The target is a flavodoxin-like protein from Thermotogaceae, and the sequence shown may be only one domain of it. Proteins with this fold often carry a flavin cofactor. The binder is a minibinder, a single small chain of 92 residues. Everything below is computed, not measured: the structures are models, and each change in binding is a structure prediction model's judgment of that variant's interface.

Target sequence: MKVLVAYDTYTGTTEKCAKILAEKFKEARIINLAKGYGVVLNEYDCVVVGSYVHAGKISKRVKKFCEKNIENLRGKKIGIFLCMLGEEKDFEEYVSRNFSSQFLDLVKAKDYFGGELNYERMNFVFRFILKLIVKNTKPKLGVREEKIENFAKQLMD

Starting binder sequence: DDDDDDDDLEATFEAYGIAADAFEEEYGEYDDDEVDDETLEEILEFFGEYLADEKTVDYLIEEKGYSEETVEKIIEAAEDGDMAEIIFKFLQ

The two are predicted to dock like this:
Amino acid sequence: MKVLVAYDTYTGTTEKCAKILAEKFKEARIINLAKGYGVVLNEYDCVVVGSYVHAGKISKRVKKFCEKNIENLRGKKIGIFLCMLGEEKDFEEYVSRNFSSQFLDLVKAKDYFGGELNYERMNFVFRFILKLIVKNTKPKLGVREEKIENFAKQLMD
Amino acid sequence: DDDDDDDDLEATFEAYGIAADAFEEEYGEYDDDEVDDETLEEILEFFGEYLADEKTVDYLIEEKGYSEETVEKIIEAAEDGDMAEIIFKFLQ
């Protein structure tokens, strides 16, 4: 099974998850949608799209990729993953808000892989604010590798 | 319609990043090992004053290309104290 993992990343968590996921397959390629791509989708049996979530919205590049390529994606194994801090209820809401029902009908596997706060890429003020929020709300942080493993198994049957 | 909402949110988050950089340049770094609400209030007060300043407004319109309506929304969000929530939701 030849796998393409197409992602857009903001602070690097989605890129990290895409790399971990790609390692689960014998033959996989990764593309960063922000840097352009020259990939022929017909070469792949499985296509996975991955995105960050900002205020309930996924990357516009991921949305455009799905819309532009929906006809070429028919008949392939399709996966979606989101990198986010919320839980299953939030994930279900974000998926329904951000992907068309036409696209979701094609999807074989969908899950969230967790989120990170990458403080070293932030100015001091943002780090301060986020640390205060984390202190008060104590969200679950980090990549959830068990979810990545299970997601890959769903795509492999 | 949905693209317009996305643009306003992205503009607001970008403006908060500019204000955050200005705060750090003016006051330096605080110790972020022990964060507190009093320091947050000082930061939010600075953001409201900085974003409403005429030079900042001119910069956002002329250099970033935002409309006057978008800038007004950015200022209102900062004054209403929504900044921390917006930053957290945007960086999830």

The site on the target centers on a helix running from Phe124 to Ile133, rich in greasy side chains: Phe124, Val125, Phe126, Phe128, Ile129, Leu130, Leu132 and Ile133. Positive charges sit among and around them, at Lys57, Lys60, Arg97, Arg127 and Lys131. Loops add Tyr10, His54 to Lys57, and Arg121 to Asn123. The starting binder meets this surface with its first helix, the acidic loop after it, its second helix and its C-terminal helix. In each variant below, changes are made to the working design, which is updated only when a variant is predicted to bind better.

What happens with Ala20Gly? Binder Ala20 is in the first helix, where its small side chain rests against target Val125 and Phe126.

Prediction: the change is predicted to be helpful, and Gly20 joins the working design. Gly20 itself makes only slight contact with target Asn123 and Val125, while the backbone of binder Gly17 now hydrogen-bonds to Asn123. A likely reason is that losing the methyl group lets the helix settle more closely here.

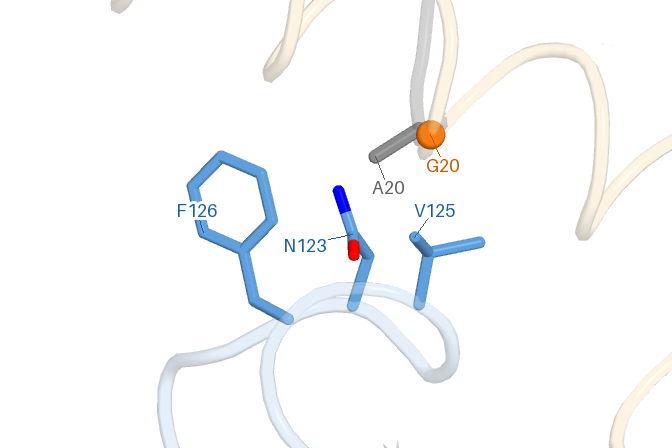
Ala20Gly in close-up, with the old side chain in gray, the new residue in orange and target Asn123, Val125 and Phe126 in blue. Each close-up shows one of several predicted models, with close polar atoms joined by dashes; the description keeps to bonds found in a majority of the models.

What if Tyr16Val and Phe88Met are made together? Binder Tyr16, in the first helix, lies against target Phe126. Binder Phe88, in the C-terminal helix, sits among target Leu85, Leu130 and Ile133.

Prediction: this pair is predicted to bind far worse, so the working design stays as it was. The model gives no reliable placement for the variant, so there are no new contacts to read. Losing the aromatic ring beside Phe126 may contribute, but the pair does not show which change matters.

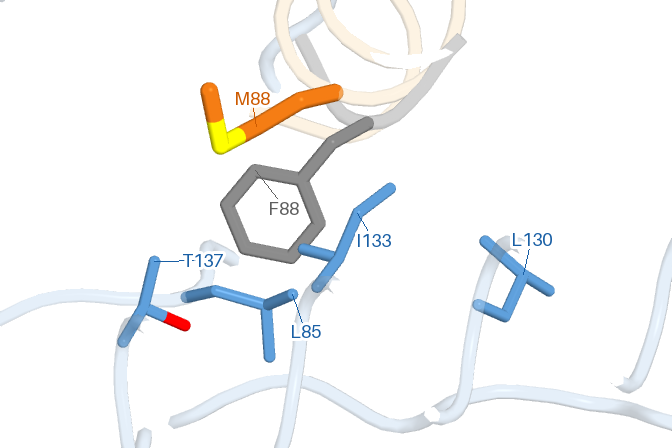
Phe88Met in close-up, with target Leu85, Leu130, Ile133 and Thr137.

How does Gly17Tyr fare? Binder Gly17 is in the first helix and has no side chain to offer; its backbone hydrogen-bonds to target Asn123.

Prediction: the change is predicted to be advantageous, and Tyr17 is carried forward. The backbone bond to Asn123 remains. The new side chain also hydrogen-bonds to the backbone of target Arg121 and Asn123 and lies against Met122, Asn123 and Phe126. Tyrosine probably suits this spot because it combines a broad ring with a polar hydroxyl.

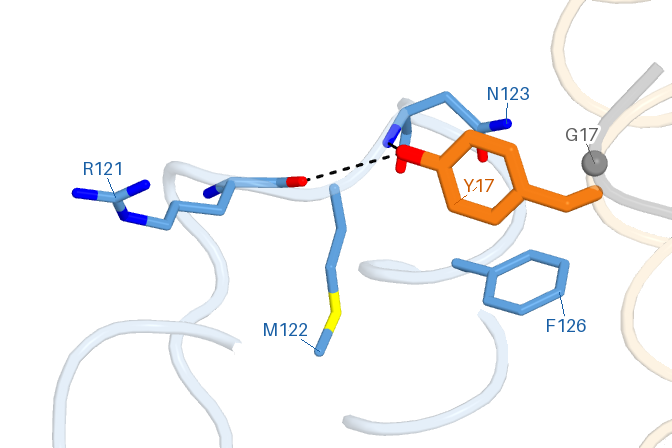
Gly17Tyr in close-up, with target Arg121, Met122, Asn123 and Phe126.

What does Phe88Glu do? In the working design, binder Phe88 touches target Leu85, Ile133 and Pro139.

Prediction: the change is expected to reduce affinity, and Phe88 stays. Glu88 keeps only the contact with Ile133. A charged side chain is probably a poor match for such greasy neighbors.

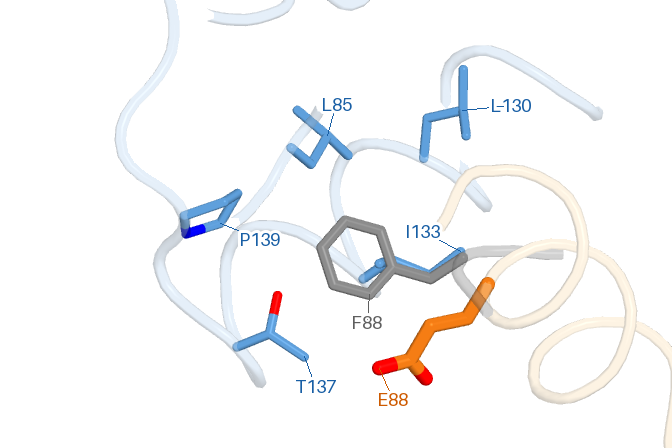
Phe88Glu in close-up, with target Leu85, Leu130, Ile133, Thr137 and Pro139.

What about Leu40Phe together with Ala84Ile? Binder Leu40, in the second helix, rests on target Phe128 and Leu132. Binder Ala84, in the C-terminal helix, meets target Ile133.

Prediction: the pair is predicted to be beneficial, and both changes are kept. Phe40 now lies against Phe128 and Ile129, while Ile84 lightly grazes Ile129, Leu132 and Ile133. Larger greasy side chains plausibly suit this greasy face, though the gain can't be divided between the two.

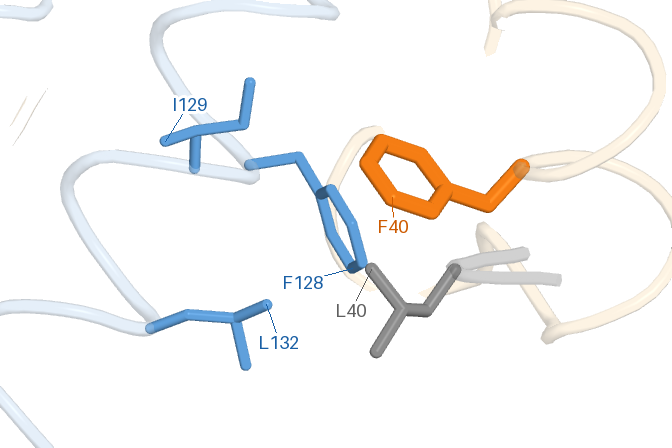
Leu40Phe in close-up, with target Phe128, Ile129 and Leu132.

What if Tyr30Gln and Ile43Arg go in together? Binder Tyr30, in the loop after the first helix, stacks its bulk against target Phe124. Binder Ile43, in the second helix, touches target Phe124 and Val125.

Prediction: the pair is predicted to be severely damaging, and neither change is kept. No dependable pose comes out of the model, so the new contacts are unknown. Both swaps put polar groups where greasy ones met the target, which may be the trouble, but their effects can't be separated.

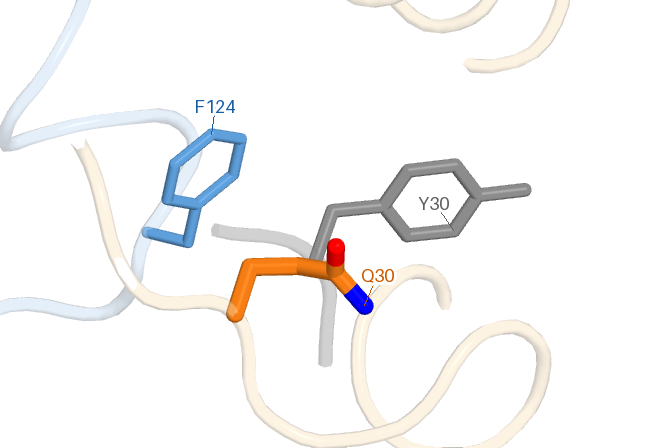
Tyr30Gln in close-up, with target Phe124.

How do four changes, Asp6Ala, Phe13Tyr, Tyr16Phe and Gln92Arg, work together? In the first helix, binder Asp6 touches target Ala55 and Lys57 and forms salt bridges with Lys57 and Arg97, while Phe13 and Tyr16 both lie against target Phe126. Near the C-terminus, the backbone of binder Gln92 hydrogen-bonds to the backbone of target Gly56 and also to Tyr94.

Prediction: the set is expected to enhance affinity, and all four changes enter the working design. Ala6 loses both salt bridges and only brushes Ala55 and Lys57. Tyr13 and Phe16 still rest on Phe126. Arg92 keeps the backbone bonds and adds a salt bridge with target Asp90. That pairing of opposite charges is a plausible source of the gain, but no single change can be given the credit.

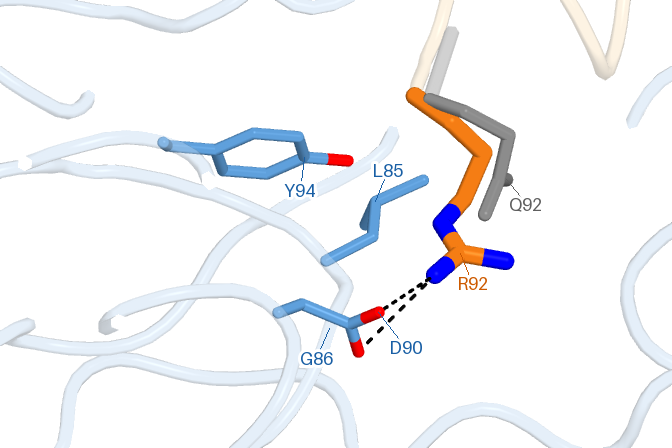
Gln92Arg in close-up, with target Leu85, Gly86, Asp90 and Tyr94.

Does Leu44Glu matter? Binder Leu44 is in the second helix and has no lasting contact with the target.

Prediction: the change is predicted to be neutral, and the working design keeps Leu44. Glu44 makes no lasting contact either. The likely reason is simply that this side chain takes no direct part in the interface.

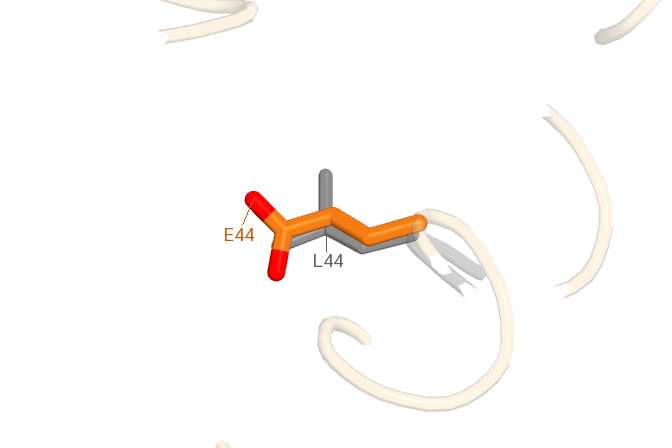
Leu44Glu in close-up, with no target residue near enough to be drawn.

What does Gly20Asn do? Binder Gly20, already changed once from alanine, lightly meets target Asn123 and Val125.

Prediction: the change is predicted to be highly deleterious, and Gly20 stays. Yet Asn20 gains contacts: it touches Asn123, Val125 and Phe126, and its side chain hydrogen-bonds to the backbone of Val125. Meanwhile binder Tyr17 loses both of its hydrogen bonds to Asn123. The larger side chain may crowd this close contact, at a cost its own new bond does not repay.

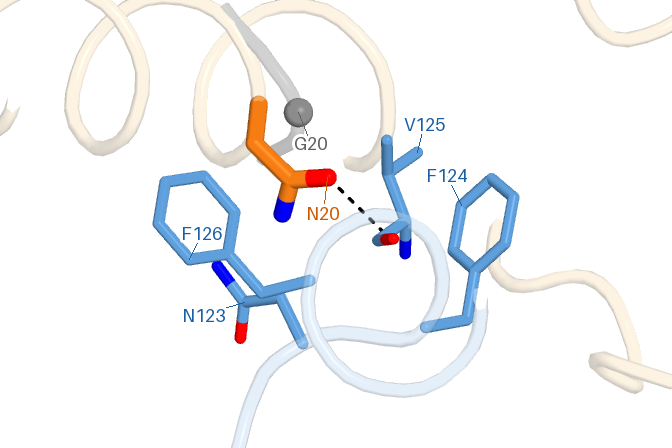
Gly20Asn in close-up, with target Asn123, Phe124, Val125 and Phe126.

How does Phe40Trp compare? Binder Phe40 lies against target Phe128 and Ile129.

Prediction: the change is predicted to be tolerated, with no real difference either way, and Phe40 remains. Trp40 meets the same two target residues. Both side chains are large, greasy and aromatic, which probably explains why they are interchangeable here.

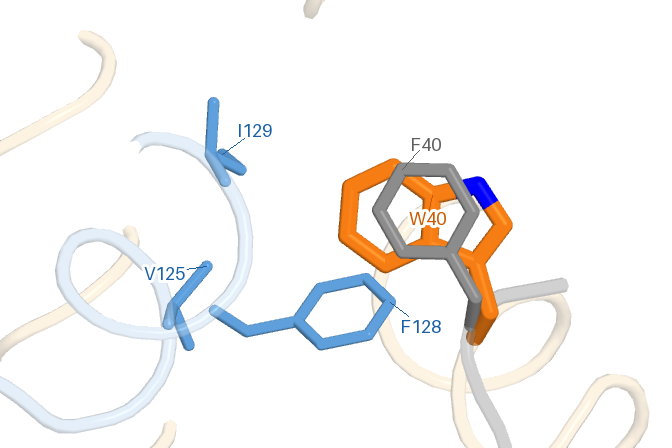
Phe40Trp in close-up, with target Val125, Phe128 and Ile129.

What happens when Glu24Leu and Ile84Leu are combined? Binder Glu24, in the first helix, touches target Asn123 and Phe124, and its side chain hydrogen-bonds to the backbone of Phe124. Binder Ile84 touches target Leu132 and Ile133.

Prediction: the pair is predicted to bind much worse, and the working design is unchanged. Leu24 still touches Asn123 and Phe124 but can't make the side-chain hydrogen bond. Leu84 touches Ile129, Leu132 and Ile133. The lost bond is a reasonable suspect, though the two changes were not tested apart.

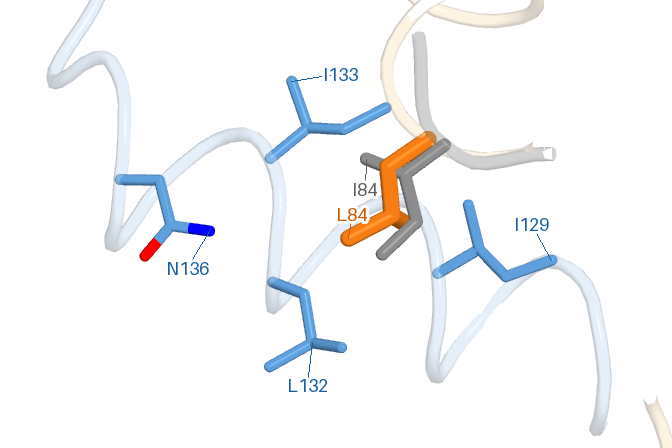
Ile84Leu in close-up, with target Ile129, Leu132, Ile133 and Asn136.

What about Phe88Ile? In the working design, binder Phe88 now rests on target Ile133 and Thr137.

Prediction: the change is predicted to be harmless, leaving binding about where it was, and Phe88 is retained. Ile88 keeps the contact with Ile133 and gives up the one with Thr137. A greasy side chain seems to be enough at this position, with or without a ring.

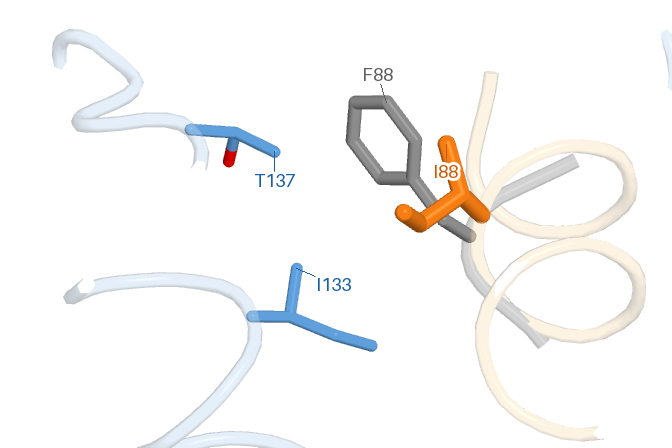
Phe88Ile in close-up, with target Ile133 and Thr137.

What does Tyr13Arg do? Binder Tyr13 lies against target Phe126.

Prediction: the change is predicted to be harmful, and Tyr13 stays. Arg13 still reaches Phe126, but elsewhere binder Phe90 loses its contact with target Tyr10, and Ile84 loses Ile133. A flexible, charged chain is probably a weaker partner for Phe126 than an aromatic ring.

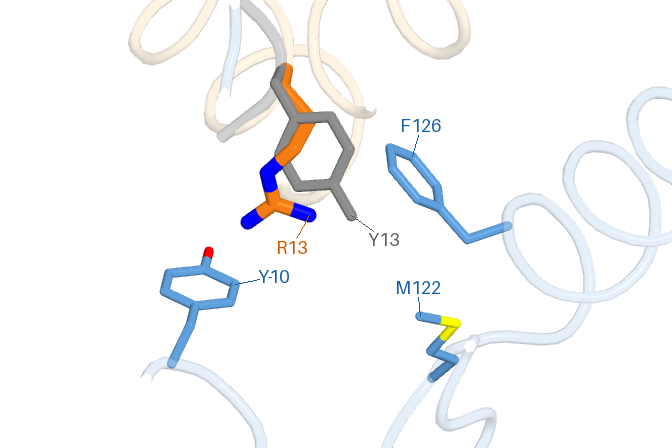
Tyr13Arg in close-up, with target Tyr10, Met122 and Phe126.

How does Glu10Asn fare? Binder Glu10, in the first helix, has only a marginal contact with target Tyr10.

Prediction: the change is expected to reduce affinity sharply, and Glu10 is kept. Asn10 has no lasting contact with the target, and binder Asp33, far along the chain, loses its salt bridge with target Lys131. These contacts don't explain so large an effect.

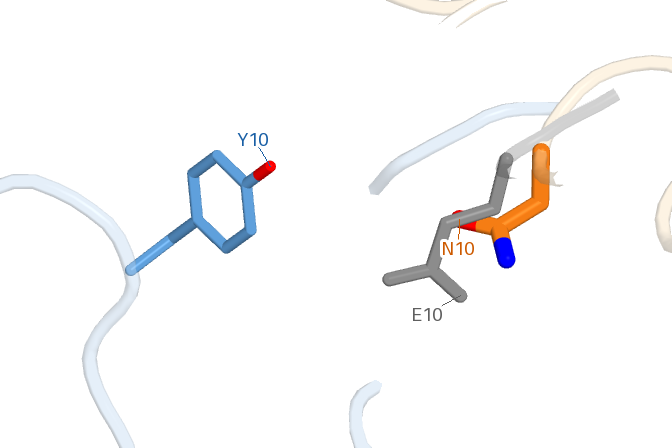
Glu10Asn in close-up, with target Tyr10.

What if Asp7Asn, Tyr30Gln, Phe88Gly and Lys89Tyr are made at once? Binder Asp7 forms a salt bridge with target Lys60, Tyr30 lies against Phe124, Phe88 meets Ile133 and Thr137, and Lys89 just reaches Ala55.

Prediction: the set is predicted to be profoundly deleterious, and none of it is kept. The model can't place this variant with any certainty, so no new contacts can be described. The set removes a negative charge facing a lysine and two aromatic rings, any of which might matter, but the blame can't be assigned.

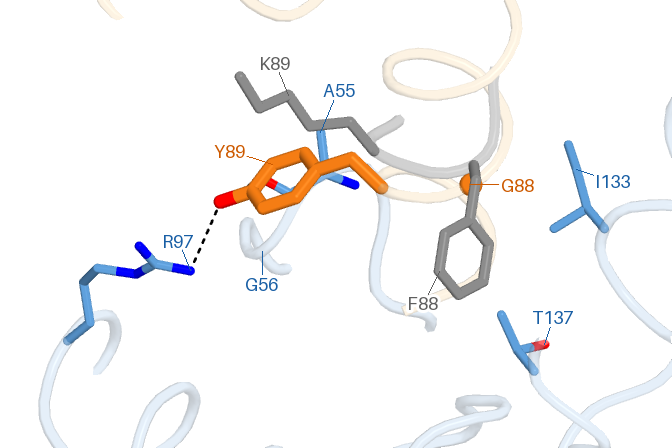
Lys89Tyr and Phe88Gly in close-up, with target Ala55, Gly56, Arg97, Ile133 and Thr137.

What do Tyr17Ser and Ile43Trp do together? Binder Tyr17 touches target Met122, Asn123 and Phe126, and both its backbone and its side chain hydrogen-bond to Asn123. Binder Ile43 touches target Phe124 and Val125.

Prediction: the pair is predicted to bind worse, and the working design stands. Ser17 keeps the backbone bond and a contact with Phe126, but loses Met122 and the side-chain bond. Trp43 touches Phe124, Val125 and also Phe128. Serine is probably too small to replace tyrosine's reach, although Trp43 may share in the loss.

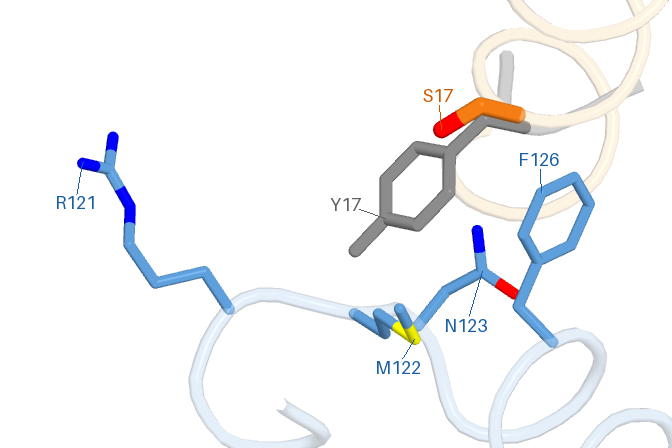
Tyr17Ser in close-up, with target Arg121, Met122, Asn123 and Phe126.

The working design at this point is the overall best, and it is predicted to bind far better than the starting binder. It carries Asp6Ala, Phe13Tyr, Tyr16Phe, Gly17Tyr, Ala20Gly, Leu40Phe, Ala84Ile and Gln92Arg.

Final binder sequence: DDDDDADDLEATYEAFYIAGDAFEEEYGEYDDDEVDDETFEEILEFFGEYLADEKTVDYLIEEKGYSEETVEKIIEAAEDGDMIEIIFKFLR

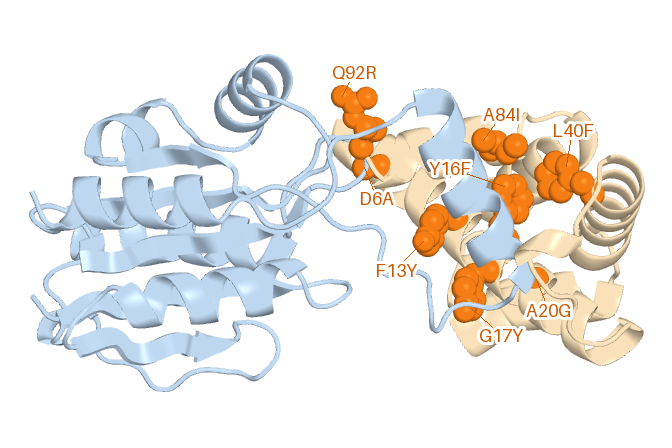
The whole final complex, with the target in pale blue, the binder in pale orange and the side chains that differ from the start as orange spheres.

What does this target want from a binder? Along the first helix, the predictions favor aromatic side chains facing target Phe126: tyrosine at 13 over arginine, and tyrosine at 17 over glycine, where it also bonds to the loop at Asn123. Position 16 holds an aromatic residue too, though valine there was tried only alongside another change. Position 20 should stay minimal, since glycine is favored over both alanine and asparagine.

On the second and C-terminal helices, the predictions favor greasy side chains against the target's helix. Position 40 accepts phenylalanine or tryptophan equally, and position 88 accepts phenylalanine or isoleucine but not glutamate. Isoleucine at 43 and 84 and tyrosine at 30 belong to the best design, but their replacements were tested only in combinations, so the case for them is weaker.

Charge matters at the edges. In the final model, binder Asp3, Asp7, Glu29, Asp32 and Asp33 pair with target lysines and arginines, and Arg92 pairs with Asp90. These pairings fit the site's chemistry, but no variant isolates their value, and the set that removed Asp6's salt bridges was still favored. Glu24 may earn its place through its bond to the backbone of Phe124, and Glu10 is best left alone, for reasons the contacts don't reveal. Position 44 appears free to vary.

What to avoid, on these predictions, is charge in the greasy patches at 13 and 88, and added bulk at 20, even when it brings a new hydrogen bond.